Client: The target is the NACHT N-terminal Helical domain-containing protein from Moorena.

Target sequence: MLDWLAVWGISSAGGYLAKEVIGPLAKEALEDYTKDFFKESIKDYTGLSDQNTQKKLFGKALKEFVALVERELEDAELSKQELKQYTKPLKQYIKNKSIKAILGSAFKYGCQHIDTETLTKTWIELKLLPLPEEFRWKYIARQYLKQVHTIIRESDQLRPIRDSQTLDAISPKGYATRSQKTLTLPQALSQTLT

Starting nanobody: QVQLVESGGALVQPGGSLRLSCAASGFKFRIIATRWYRQAPGKEREWVAGILIEDGSTSYEDSVKGRFTISRDDARNTVYLQMNSLKPEDTAVYYCAAASFLPDNLFLFRQYWGQGTQVTVSS

Here is the predicted structure of the unmutated complex.
């Protein structure tokens, strides 16, 4: 009985690491996780404030990210048994506040880039299990962003807020949603995503 | 020079046994894991067994569990694969691979490969 698939709104685990890493999270109180994950994108969409929607989008995005990590390890010819060694490190990695923010930033309207340098640096700073030299954080970041764009396009619950004045009226905390629009173009041009 | 040398491959009858050896030399940084792979004709190379050097823990592909045993001799810097109850489907070139930290980056590892040793199981 794998009720966690329903919690994440997915039909299958997708791979060994995805099953072992994101399955157990369904049993945790995840409101702080998903709140941190969607912190910078929640004001871009009308449906994203809903907790069930957040859980489903979070689960789908995280499944895609973990599957990409697993694929890079498999491409470096690690076996299924060797992949097990990355379960605990990857759980620790995705719970990191900076990593949650980076992975969630892909949901920002018009996002073209996520912070790949911090993805790399955080793995090192947490002193996690060494990665094969062929491991490509830049490739993972690019493919992850593509998958998030697909998740957004296929969601029935997300509607982009096209009028920033309407967004300001809806945002109860008064965050500067217009400053986020100005960050998407120049920041995307200055980042190292290739 | 980093070097891995496999030996022990032979022609054997079904039900027979072989011991493969993988001798390592020339590594500047410690080996963190040693693995055996095999490649049958017309197939992709597959992982067979592995040993983590730090704690000695071992793991095996399902089809060889109970028949193959990986072990090490730290003094000779050598890893062994004892293969018992051999079957025709075990016929392959067996490769030793060792993972070691990169000289300039202890947060990445590189896998080094031997040349392979032929195991043939046929009546």

Consultant: All structures and binding effects discussed here are computed, not measured.

Client: Numbering sequentially along each chain, does F101Y+F109I+R110N in the nanobody do anything to binding at all?

Consultant: Yes, it weakens predicted binding, so the starting design remains the parent. In the parent's CDR3, Phe101 rests against target Pro130, Phe109 lies along the target's Pro130 to Glu133 loop, and Arg110 forms a salt bridge with Glu133. The candidate cannot be placed reliably, so no single mutation can be blamed.

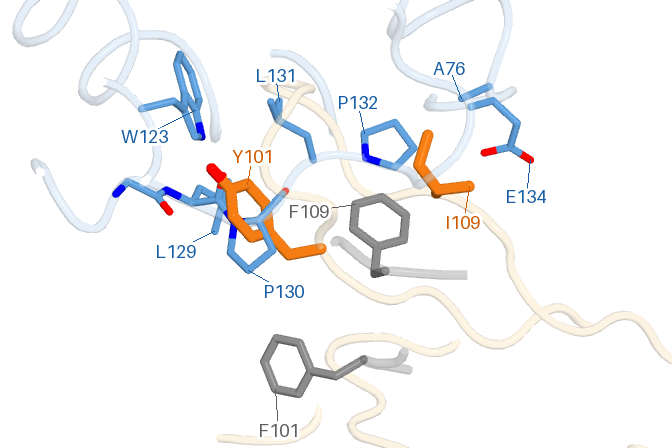
F109I and F101Y laid onto the parent's pose near target Pro130, Leu131 and Pro132, with old side chains gray, new ones orange and target residues blue. The close-ups each come from a single predicted structure, whose polar contacts are dashed; the text goes by what most predictions agree on, which may be fewer bonds.

Client: Before I put L106P+F107H+F109W on the order sheet, does it hurt binding?

Consultant: No, it is predicted to help, and this becomes the parent. The pose shifts. Trp109 keeps the old loop contacts, reaches target Leu78, and adds hydrogen bonds to target Tyr86 and the Pro130 backbone. Its larger ring and NH donor plausibly explain the gain, though the mutations arrive together. His107 keeps the contact with target Ile124, and Pro106 stays peripheral.

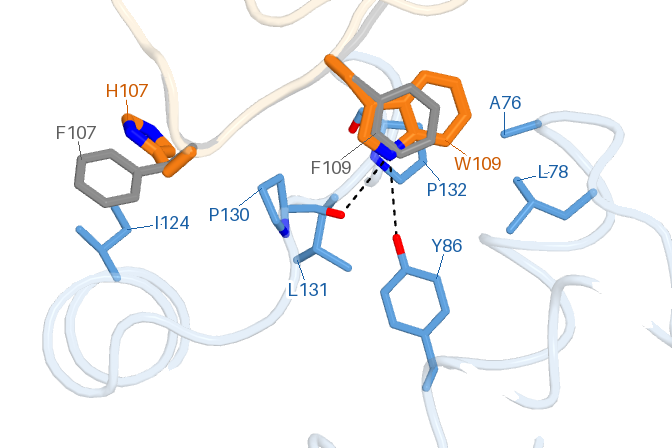
F109W and F107H with target Leu78, Tyr86, Ile124 and Pro130.

Client: True or false: L52Y+H107I makes it a weaker binder.

Consultant: True, it is computed to be far weaker, and the parent stays. There, Leu52 in CDR2 only grazes target Gln85, while His107 meets target Ile124 and shares a backbone hydrogen bond with Leu131. The candidate has no trustworthy bound structure to explain the drop.

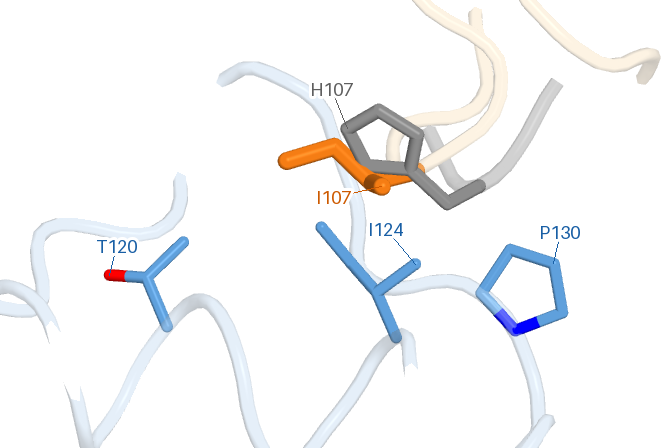
H107I with target Thr120, Ile124 and Pro130.

Client: Does S100A+L108R+Q111R do anything to binding?

Consultant: Yes, it strengthens modelled binding and is carried forward. Leu108 touches target Leu131 and Glu133; Arg108 also hydrogen-bonds to the backbone of target Pro132 and Phe135. Arg111, replacing a glutamine with no stable contact, bonds to the target's Glu77 backbone and pairs with Glu82. Arginine's donors and charge probably suit these carbonyls and acids. Position 100 stays unengaged.

As the pose shifts, binder Ile32 reaches target Pro130, binder Arg35 bonds to target Gln85, and framework Tyr37 switches from target Glu77 to Glu82. Binder His107 loses its backbone bond.

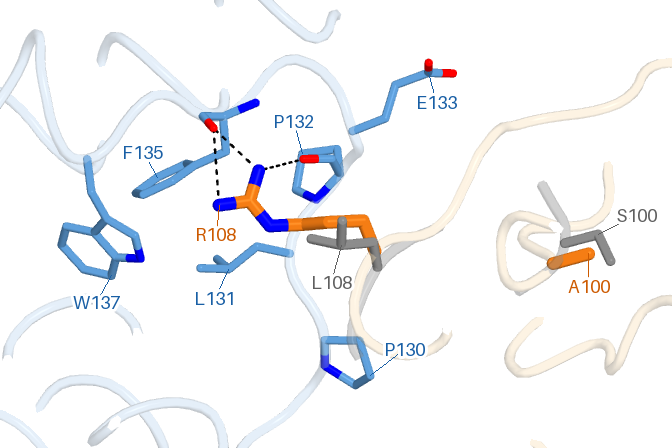
L108R and S100A with target Leu131, Pro132, Glu133 and Phe135.

Client: Before I order W109H, does it hurt binding?

Consultant: Yes, predicted binding suffers badly, so Trp109 stays. The candidate finds no dependable placement. Histidine also has a ring NH, but is probably too small and polar to replace an indole spanning target Leu78, Tyr86 and the Pro130 loop.

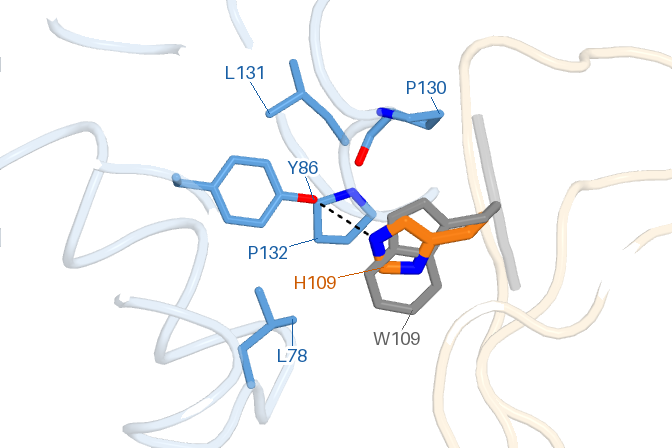
W109H with target Leu78, Tyr86 and Pro130 to Pro132.

Client: True or false: L102P+H107R weakens binding.

Consultant: True, expected binding falls sharply, and both are dropped. The parent's Leu102 leans on target Glu133, and its His107 on target Ile124. Proline might distort CDR3, or arginine might fit poorly beside isoleucine, but the pose is too uncertain to tell.

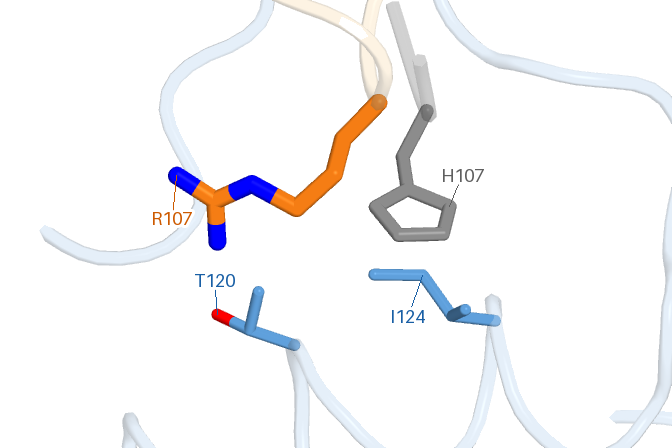
H107R with target Thr120 and Ile124.

Client: Does L52E change binding at all?

Consultant: Not really, it is predicted to be neutral, and the parent keeps Leu52. Glutamate trades packing against target Gln85 for a hydrogen bond to it, apparently an even exchange.

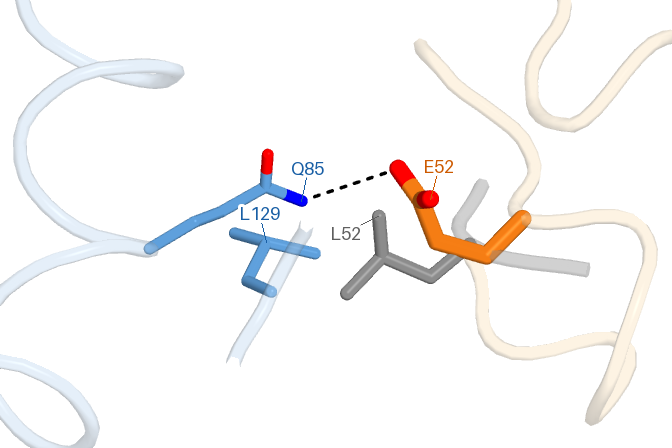
L52E with target Gln85 and Leu129.

Client: Before R35S+L102W+R111Y goes on the order sheet, does it hurt?

Consultant: Yes, computed binding suffers greatly, so the parent stands. Its Arg35 in CDR1 and Arg111 in CDR3 both form salt bridges with target Glu82. Removing both charges is a plausible cause, but bulky Trp102 near target Glu133 could contribute, and no reliable pose settles it.

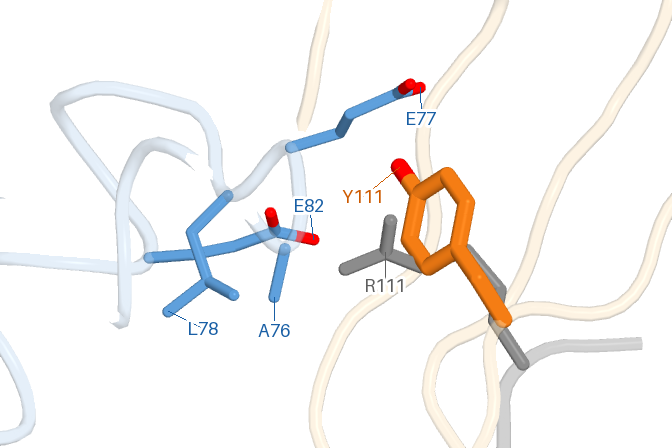
R111Y with target Glu77, Leu78 and Glu82.

Client: True or false: L52M+S59G+R110G makes the nanobody a weaker binder.

Consultant: True, it is modelled as much weaker and is set aside. Gly110 cannot keep arginine's salt bridge to target Glu133, and may also loosen CDR3. Met52 still meets target Gln85, but Gly59 loses serine's faint contact there, and binder Arg35 loses its hydrogen bond. The missing salt bridge is the likeliest cause, though it is not isolated.

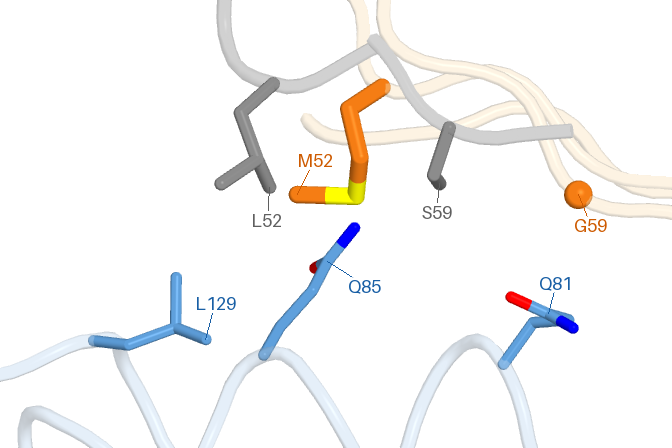
L52M and S59G with target Gln81, Gln85 and Leu129.

Client: Does L52F+F101G+L102V do anything to binding?

Consultant: Yes, it weakens predicted binding, and the parent is unchanged. Phe52 adds target Leu129 to its Gln85 contact, and Val102 still touches target Glu133. However, Gly101 gives up target Pro130, and binder Arg35 loses its bond to Gln85. Those losses seem to outweigh the added contact.

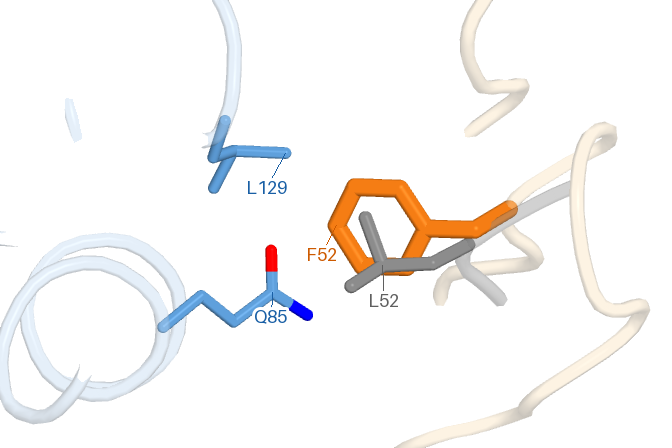
L52F with target Gln85 and Leu129.

Client: Before I order F101L, tell me: does it hurt binding?

Consultant: No, it is expected to help, and this is the new parent. Leucine sits against target Pro130 just as phenylalanine does, so the contacts don't explain the gain. A smaller nonpolar side chain may simply fit the proline ring better.

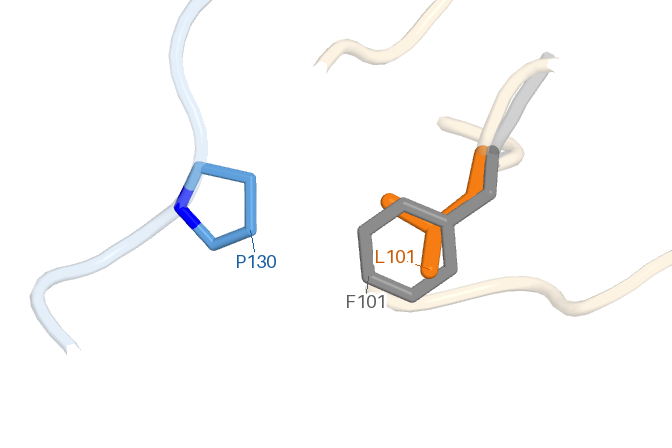
F101L with target Pro130.

Client: True or false: L52M+A99D weakens binding.

Consultant: False, it becomes a stronger binder in the prediction, and both mutations are kept. Met52 only brushes target Gln85 and Leu129, where leucine presses against Gln85. Asp99, like alanine, has no lasting target contact. Framework Trp47 gains contact with target Glu82, so the benefit may be indirect.

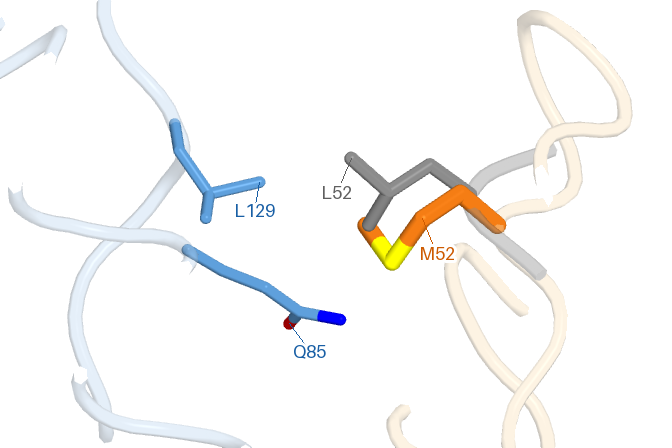
L52M with target Gln85 and Leu129.

Client: Does L102K affect binding at all?

Consultant: Not really, modelled binding is about the same, so Leu102 stays. Lysine keeps the contact with target Glu133 and adds a salt bridge. That acid already pairs with binder Arg110, so a second charge may only just repay the cost of shedding water.

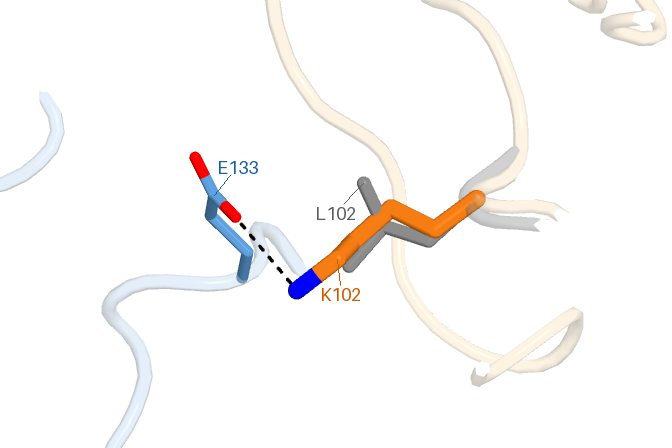
L102K with target Glu133.

Client: Before I put I32L+R35L+L101V on the sheet, does it hurt binding?

Consultant: No, it is computed to be essentially neutral, and the parent is retained. Leu32 and Val101 both maintain contact with target Pro130. Leu35 still touches target Glu82 but loses the salt bridge and the bond to target Gln85, and binder Tyr37 and Trp47 also let go of Glu82. Perhaps in compensation, binder Met52 settles against Gln85 and His107 regains its backbone bond to target Leu131.

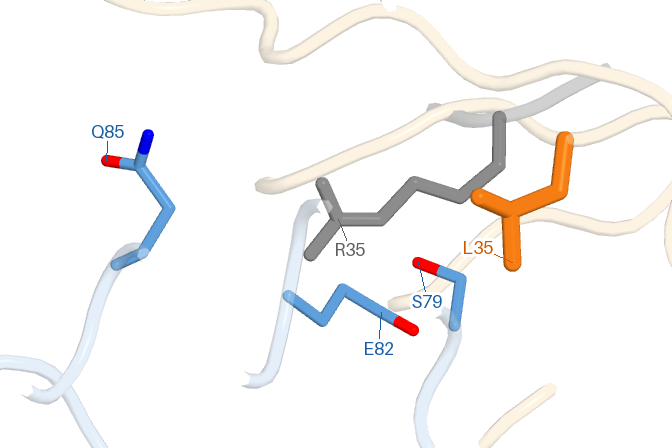
R35L with target Ser79, Glu82 and Gln85.

Client: True or false: M52S+W109Y makes it a weaker binder.

Consultant: True, predicted binding weakens, and neither is kept. Tyr109 preserves the loop packing and backbone pairing, but loses target Leu78 and the hydrogen bonds to target Tyr86 and Pro130. Ser52 loses methionine's light contacts, and binder Leu102 leaves target Glu133, although binder His107 recovers its backbone bond. Given W109H, losing the indole probably matters most.

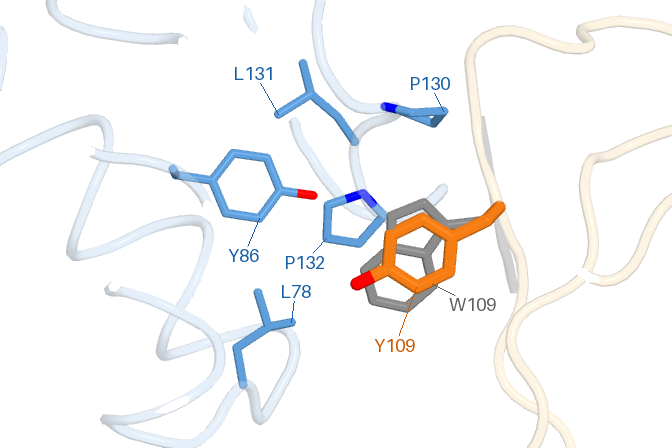
W109Y with target Leu78, Tyr86 and Pro130 to Pro132.

Client: Which candidate is best overall?

Consultant: The one carrying L52M+A99D+S100A+F101L+L106P+F107H+L108R+F109W+Q111R. It is predicted to bind far better than the starting design, with a confidently modelled interface.

Final sequence: QVQLVESGGALVQPGGSLRLSCAASGFKFRIIATRWYRQAPGKEREWVAGIMIEDGSTSYEDSVKGRFTISRDDARNTVYLQMNSLKPEDTAVYYCAADALLPDNPHRWRRYWGQGTQVTVSS

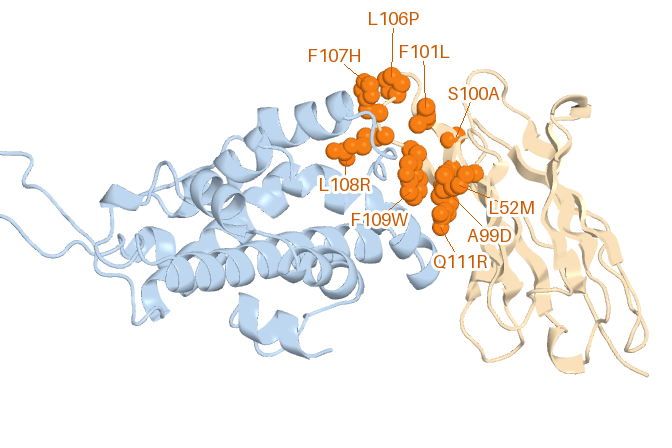
The final complex, with the target pale blue, the binder pale orange and side chains that differ from the start as orange spheres.

Client: What does this target want from a binder?

Consultant: The predictions favor a CDR3 lying along the target's Pro130 to Phe135 loop, anchored by Trp109, which pairs with that loop's backbone while reaching target Leu78 and Tyr86. They favor arginines around it: binder Arg108 for the loop's carbonyls, Arg110 for target Glu133 and Arg111 for target Glu82, although none is tested alone. Target Pro130 suits nonpolar partners at binder positions 32 and 101, with leucine preferred over phenylalanine at 101. Binder Arg35, Tyr37 and Trp47 cover the target helix around Glu82, though Arg35 appears replaceable in some combinations.

The predictions argue against smaller rings at binder position 109. More tentatively, because these come in combinations, they disfavor glycine at 101 or 110, proline at 102, isoleucine or arginine at 107, and removing both arginines facing target Glu82. An extra polar bond from binder position 52 or 102 brings no expected gain by itself.